# Mutating a nanobody against an XRE-family regulator

The target is the XRE-family helix-turn-helix domain of a DNA-binding transcriptional regulator from Aneurinibacillus. The binder is a 123-residue nanobody, numbered sequentially rather than by an antibody scheme.

Target sequence: MPVLIQRSRLKSLLRQMGKTQRWLAKKIHFPYQRINDYANDRRTMPIEIAINCARALECSVEELFDLEEVSPAEWRSWVASRRKE

Starting nanobody: QVQLVESGGGLVQAGGSLRLSCAASESILSFESVGWFRQAPGPEREFVATISTRGGRMYYRNSVKGRFTISRDNAKNTVYLQMNNMKPEDTAVYYCAALAYTDDDDPGDFDYWGQGTQVTVSS

Backbone model:
Amino acid sequence: MPVLIQRSRLKSLLRQMGKTQRWLAKKIHFPYQRINDYANDRRTMPIEIAINCARALECSVEELFDLEEVSPAEWRSWVASRRKE
Amino acid sequence: QVQLVESGGGLVQAGGSLRLSCAASESILSFESVGWFRQAPGPEREFVATISTRGGRMYYRNSVKGRFTISRDNAKNTVYLQMNNMKPEDTAVYYCAALAYTDDDDPGDFDYWGQGTQVTVSS
Repeated sequence: MPVLIQRSRLKSLLRQMGKTQRWLAKKIHFPYQRINDYANDRRTMPIEIAINCARALECSVEELFDLEEVSPAEWRSWVASRRKE
Repeated sequence: QVQLVESGGGLVQAGGSLRLSCAASESILSFESVGWFRQAPGPEREFVATISTRGGRMYYRNSVKGRFTISRDNAKNTVYLQMNNMKPEDTAVYYCAALAYTDDDDPGDFDYWGQGTQVTVSS
């Protein structure tokens, strides 16, 4: 079944590691404020950033997100909504 | 005062198993997360495994996935680390740690720490 991203788990994973968002920003050489935006779901994390975060956290990219399985109809509706962007 | 007491450390041969226990002086449910860190000679203390108290979500360092299992017994206020197929690089002092709930947007280290238990894996 298709999945959609419900939210970032970046904040909770960092907490479970005992690391800060500032540590992550430094680790991947990326601006802290942008990491904070991703951690608080204010901005969608680009795939390149997600990959480097996952590498720094030694986890899979999927572990960075809360994922929800959706019906094929819900998936098609989501896909249709992307055409307007 | 929150107290965390580790036990179960010792000497084991490569490929062997050990089980660590961490007894907490209060309910495990009073923390956001509890788990295990380790310190070998040299670099900083490193993350091993944690379990969130809400939902029981577990997170493992990649190098121990499939070999180590974190678990808890809330009735006994105890967290466990089952370590299987142990390797010499697992040699370290293992610490139990607990993360308090906080409103901080970017909190750092775990708040409470045990005294540590030595684990030594011989070739």

The site on the target includes the helical stretch from K11 to M17, the G18–T20 loop, and helical Q21, R22, N36 and N40. R9, E58, E63 and D66 complete the main contacts.

All structures here are predicted, and each effect reflects a computed assessment of the interface, not a measurement. Each design is compared with the parent sequence, the best one so far, and mutations are always in the nanobody.

## Design 1: L99D/D106T

What happens when CDR3 takes L99D/D106T?

Result: The design scores below the parent sequence, with no reliable pose. In the parent, L99 rests against target R15, while D106 packs on target T20 and Q21 and hydrogen-bonds to the backbone of Q21 and R22. Threonine lacks the carboxylate that probably suits this helix start.

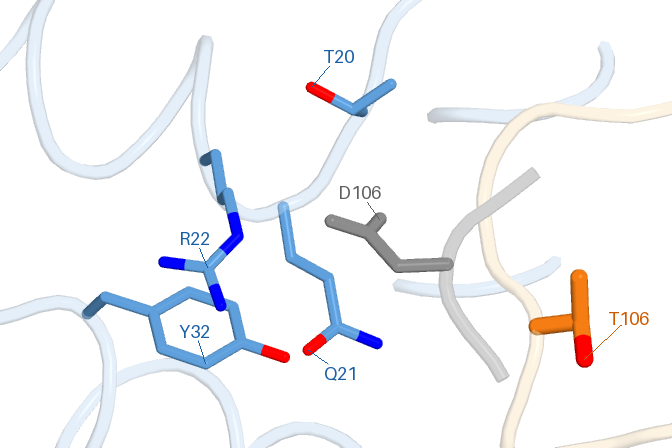
D106T near target T20, Q21, R22 and Y32, with the old side chain gray, the new one orange and target residues blue. The close-ups each come from a single predicted structure, whose polar contacts are dashed; the description keeps to bonds found in a majority of the models.

## Design 2: R57Y/T102Y

How do two new tyrosines, R57Y/T102Y, fare?

Result: Predicted affinity decreases, and the placement is uncertain. R57 in CDR2 sits close to the like-charged target R9, but also forms a salt bridge with target D66, which tyrosine cannot replace. T102 in CDR3 only grazes target R15.

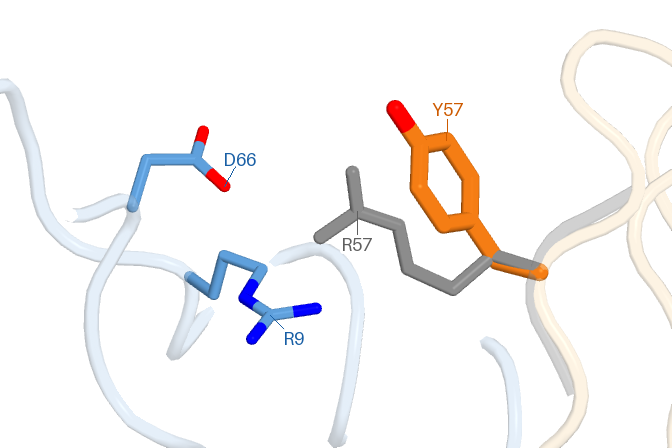
R57Y, overlaid on the parent pose, with target R9 and D66.

## Design 3: D105N/G108Y

What does D105N/G108Y do in CDR3?

Result: The calculation disfavors it and finds no convincing pose. D105 forms a salt bridge with target K11 and hydrogen-bonds to target N36 and N40. Asparagine keeps the shape but drops the charge. G108 skims target G18 and T20, where a ring may not fit.

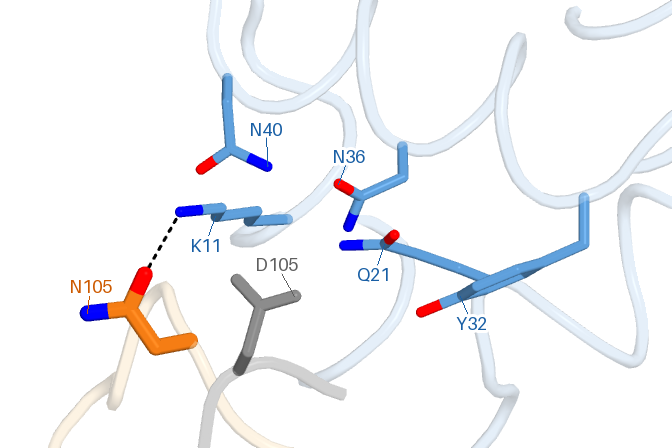
D105N with target K11, Q21, Y32, N36 and N40.

## Design 4: T102S/F110W

Does T102S/F110W, also in CDR3, change the prediction?

Result: It scores about level with the parent sequence, which stays. S102 brushes target R15 as threonine did. F110 packs on target Q16 and G18, whereas W110 keeps Q16 and adds a hydrogen bond to the R15 backbone. Framework F37 loses its packing on target M17, perhaps offsetting that gain.

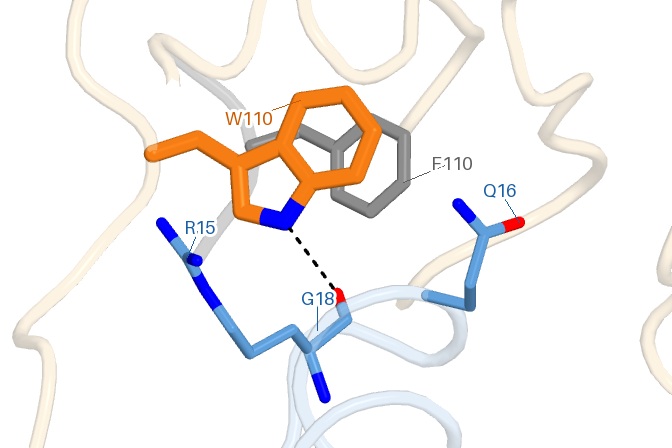
F110W with target R15, Q16 and G18.

## Design 5: P107D/F110Q

Where does P107D/F110Q leave the nanobody?

Result: It comes out behind in the prediction, without a dependable pose. Polar side chains replace P107, which lies against target R15, and the F110 ring on target Q16 and G18. CDR3 may lose both packing surface and proline's stiffness.

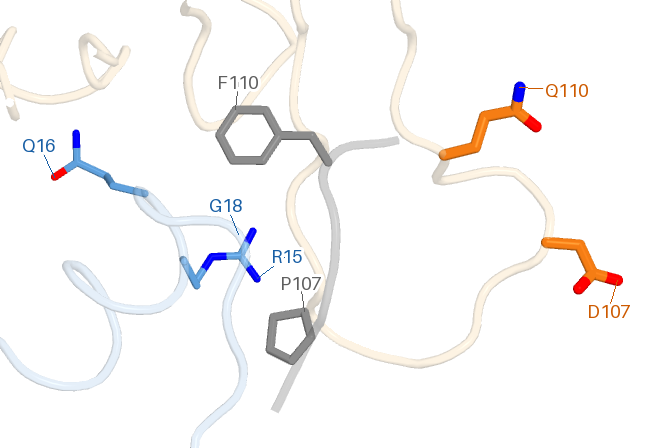
P107D and F110Q, overlaid on the parent pose, with target R15, Q16 and G18.

## Design 6: S33T/Y59G

What follows from S33T/Y59G, in CDR1 and CDR2?

Result: The design is expected to be a weaker binder, and its pose is unresolved. S33 has only marginal contact with target Q16. Y59 covers target L13 and Q16, and glycine removes that whole side chain, making it the likelier cause.

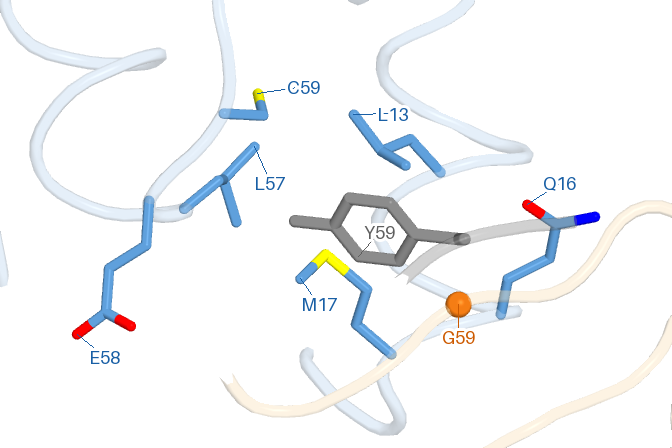
Y59G with target L13, Q16, M17, L57, E58 and C59.

## Design 7: D105M/D109E

How does CDR3 respond to D105M/D109E?

Result: Predicted affinity decreases, with no trustworthy pose. Methionine offers neither a charge for target K11 nor aspartate's hydrogen bonding to N36 and N40. D109E is milder, lengthening an acid that only skims target G18.

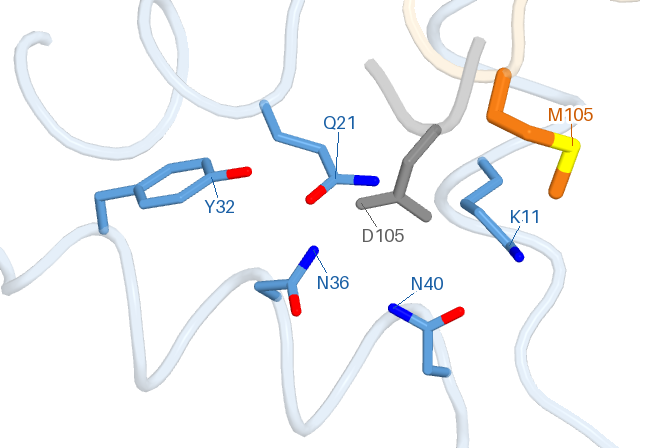
D105M with target K11, Q21, Y32, N36 and N40.

## Design 8: Y59L/D106K

What is the effect of Y59L/D106K?

Result: The calculation disfavors the pair and cannot place it reliably. Leucine lacks the flat ring that Y59 lays on target L13 and Q16. K106 brings positive charge to the helix start at target Q21, where backbone NH groups generally prefer an acceptor.

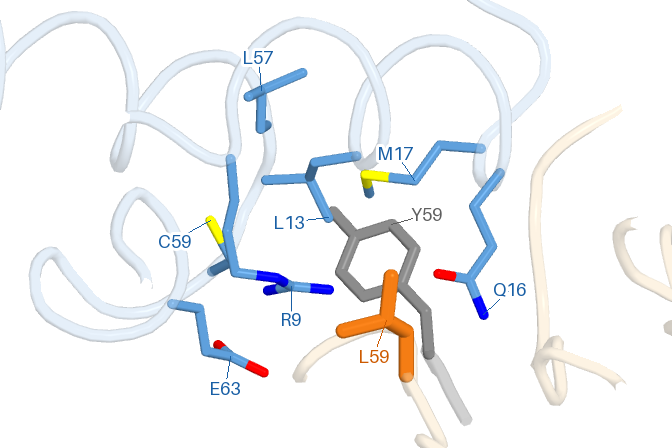
Y59L with target R9, L13, Q16, M17, L57, C59 and E63.

## Design 9: L99F/D109R

How does L99F/D109R compare?

Result: It scores below the parent sequence, and the docking is uncertain. Phenylalanine may be too bulky where L99 meets target R15. D109R reverses a charge beside target G18, on a face already rich in lysine and arginine.

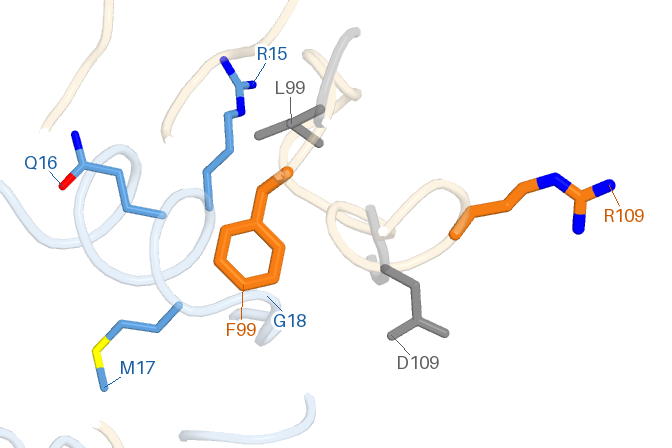
L99F and D109R with target R15, Q16, M17 and G18.

## Design 10: T50Y/F110S

What comes of T50Y/F110S, in CDR2 and CDR3?

Result: A weaker binder is expected, and no clear pose emerges. T50 packs on target Q16 and hydrogen-bonds to its side chain and backbone. Tyrosine could crowd that spot, while S110 removes the ring that also rests on Q16.

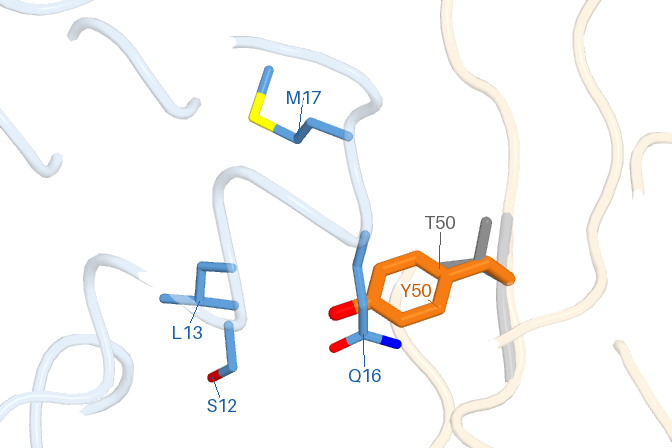
T50Y, overlaid on the parent pose, with target S12, L13, Q16 and M17.

## Design 11: T50A/D106T

And what of T50A/D106T?

Result: This design comes out behind in the prediction, its pose in doubt. Alanine has no hydroxyl for target Q16, and T106 removes the acid facing the target's Q21–R22 backbone. Either loss could be responsible.

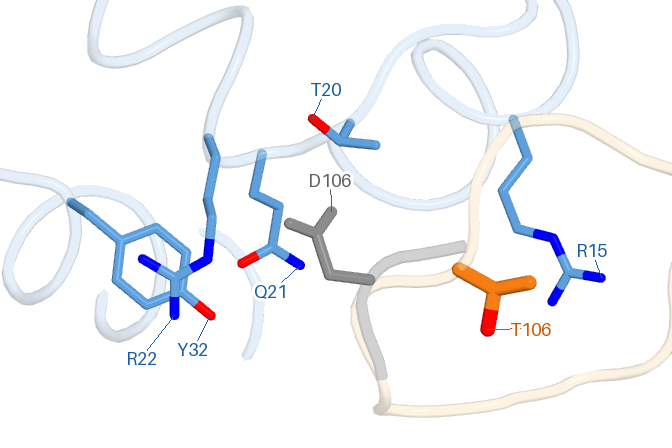
D106T with target R15, T20, Q21, R22 and Y32.

## Design 12: Y59H/D106L

Which way does Y59H/D106L move the prediction?

Result: Predicted affinity decreases, and the complex is poorly defined. Histidine offers target L13 a smaller, more polar ring than Y59 does. Leucine's side chain cannot accept the hydrogen bonds that D106 takes from the target backbone.

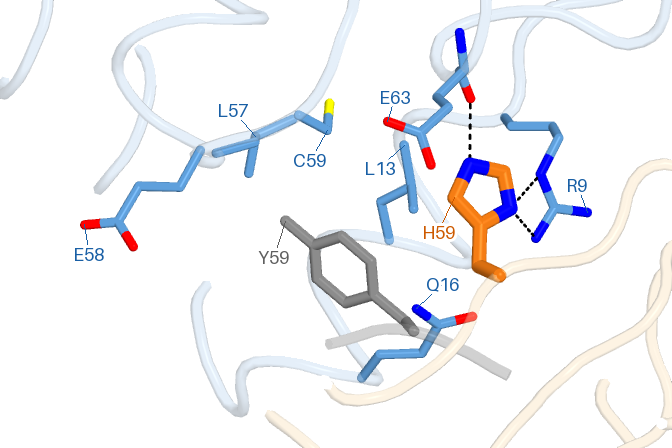
Y59H with target R9, L13, Q16, L57, E58, C59 and E63.

## Design 13: T50S/S52E

What happens when CDR2 takes T50S/S52E?

Result: The design scores far above the parent sequence and replaces it. S50 keeps a hydrogen bond to target Q16 but gives up threonine's packing and its bond to the target backbone. S52 grazes Q16, and E52 also just reaches target R9, whose charge it may help balance. These contacts do not explain so large a gain, and neither mutation is tested alone.

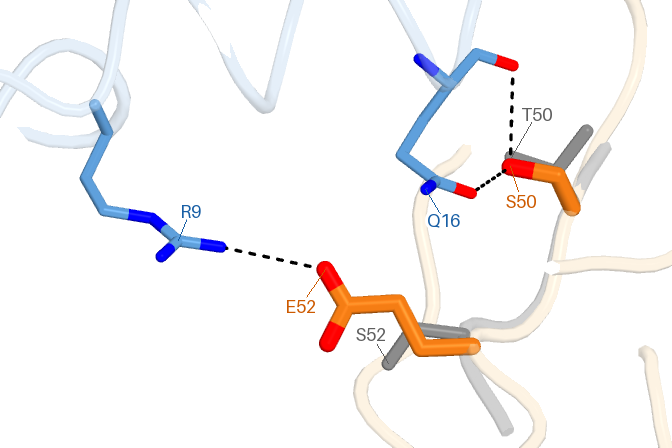
T50S and S52E with target R9 and Q16.

## Design 14: A100D/D109I

How does A100D/D109I fare in CDR3?

Result: It comes out far behind in the prediction. A100 lightly touches target R15, but D100 makes no lasting target contact despite its opposite charge. I109 skims target G18 as aspartate did. The contacts leave the size of the drop unexplained.

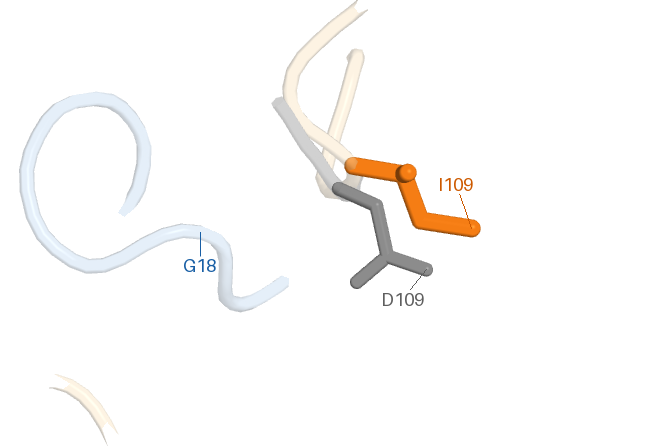
D109I with target G18.

## Design 15: D109E/F110W

What does the neighboring pair D109E/F110W do?

Result: Predicted affinity increases, and this becomes the parent sequence. E109 remains at the fringe of target G18. W110 packs on target Q16 and hydrogen-bonds to the backbone of R15 and Q16, plausibly through the indole NH that phenylalanine lacks. Yet design 4 also has W110 and shows no gain, so its value may depend on E109 or the altered CDR2.

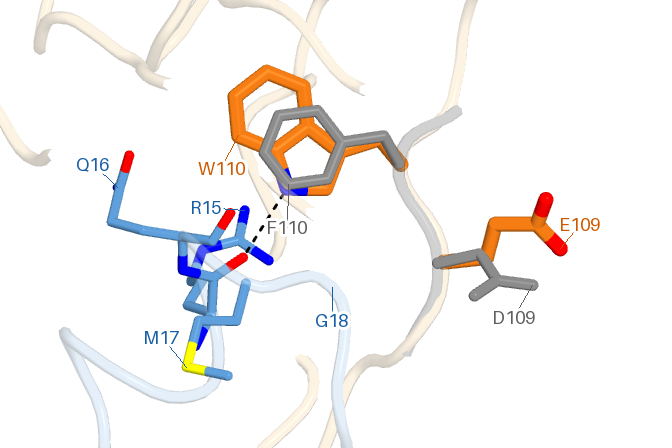
D109E and F110W with target R15, Q16, M17 and G18.

## Design 16: E52Y/D106H

What is the outcome of E52Y/D106H?

Result: The calculation strongly disfavors it and settles on no pose. Y52 removes the negative charge near target R9. H106 replaces the compact acid on target T20, Q21 and R22 with a ring that probably caps the helix poorly.

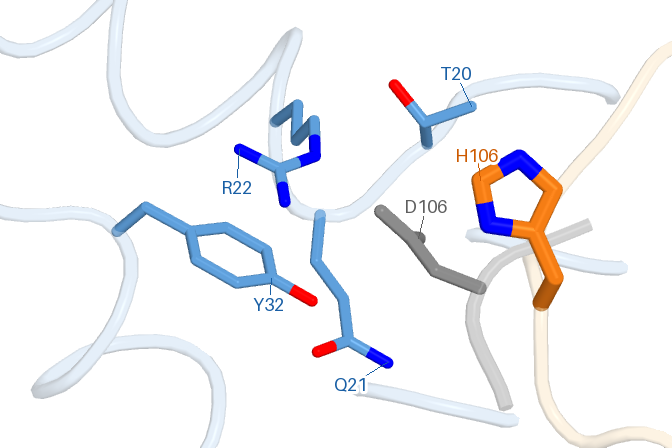
D106H, overlaid on the parent pose, with target T20, Q21, R22 and Y32.

## Design 17: A100Y/P107I

How does CDR3 take A100Y/P107I?

Result: The design is expected to be a much weaker binder. Y100 keeps the hydrogen bond from its own backbone to target R15. I107 gives up proline's packing on R15 and only brushes target K19 and T20. D105 loses its hydrogen bonds to target Q21, N36 and N40, suggesting a shifted loop. Framework N62 gains a backbone-to-backbone bond with target E58, evidently too little to compensate.

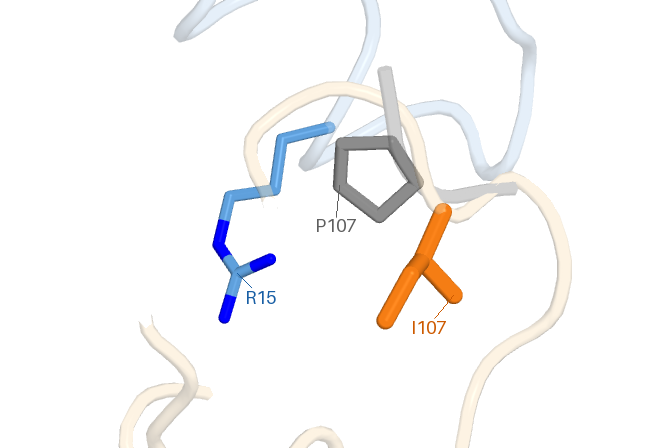
P107I with target R15.

## Design 18: L99Q/D106V

Where does L99Q/D106V land?

Result: It scores far below the parent sequence, with no credible pose. Glutamine makes the contact with target R15 more polar, and valine's side chain cannot hydrogen-bond to the target's Q21–R22 backbone. Their separate effects are unknown.

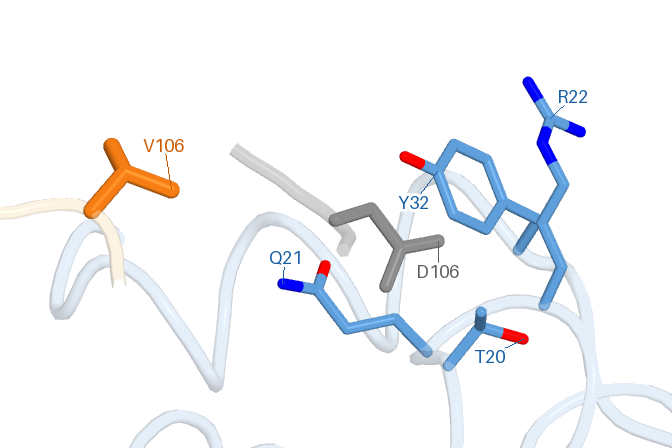
D106V, overlaid on the parent pose, with target T20, Q21, R22 and Y32.

## Design 19: R57S/D105S

How do two new serines, R57S/D105S, fare?

Result: Predicted affinity decreases sharply, and the placement is unreliable. Short, neutral serine can replace neither R57's salt bridge to target D66 nor D105's to target K11, which probably explains the drop.

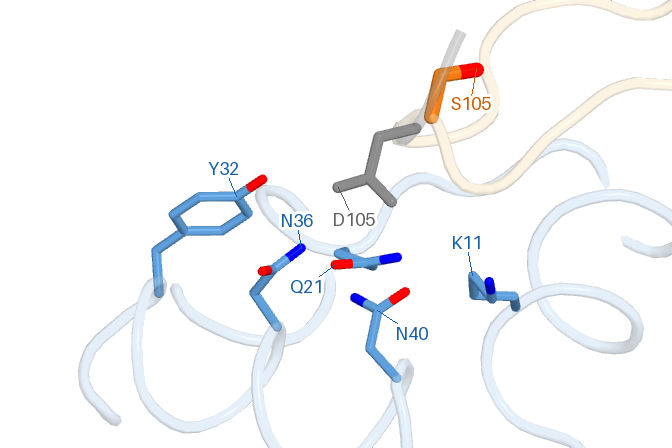
D105S with target K11, Q21, Y32, N36 and N40.

## The final nanobody

The best sequence is design 15, carrying T50S/S52E/D109E/F110W. It scores far above the start, though its predicted interface is only moderately confident.

Final sequence: QVQLVESGGGLVQAGGSLRLSCAASESILSFESVGWFRQAPGPEREFVASIETRGGRMYYRNSVKGRFTISRDNAKNTVYLQMNNMKPEDTAVYYCAALAYTDDDDPGEWDYWGQGTQVTVSS

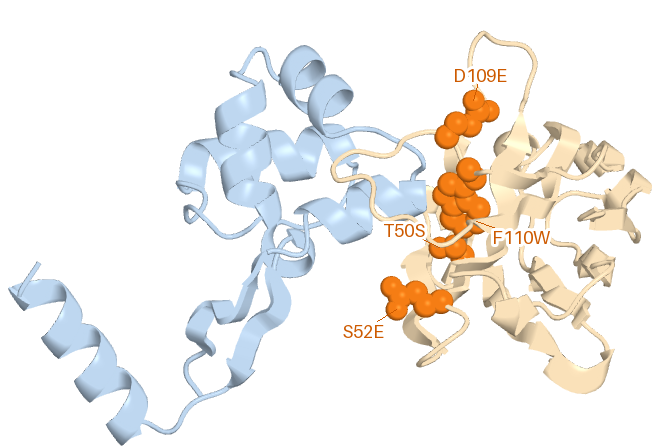
The whole final complex, with the target pale blue, the nanobody pale orange and side chains that differ from the start as orange spheres.

## What this target wants from a binder

Mutations always come in pairs here, so preferences at single positions are inferences.

The predictions favor a binder that surrounds target R15 and Q16. Nanobody L99 and P107 pack on R15, and E32 pairs with its charge. Q16 takes small hydroxyl side chains at 33 and 50 and aromatic rings at 59 and 110. Tyrosine is preferred at 59, while tryptophan at 110 can also bond to the target backbone. Framework F37 and F47 cover target M17.

They also favor matched charges around that center: D105 for target K11, D106 for the helix start at Q21, and R57 for target D66. Framework E44, R61 and K65 pair with target K19, E58 and E63. Both gains include a glutamate at the rim, at 52 or 109.

The changes to avoid are replacing D105, D106, R57, Y59, L99 or P107, removing the ring at 110, and removing the acid at 52 or 109. Every design that makes one of them is disfavored by the calculation.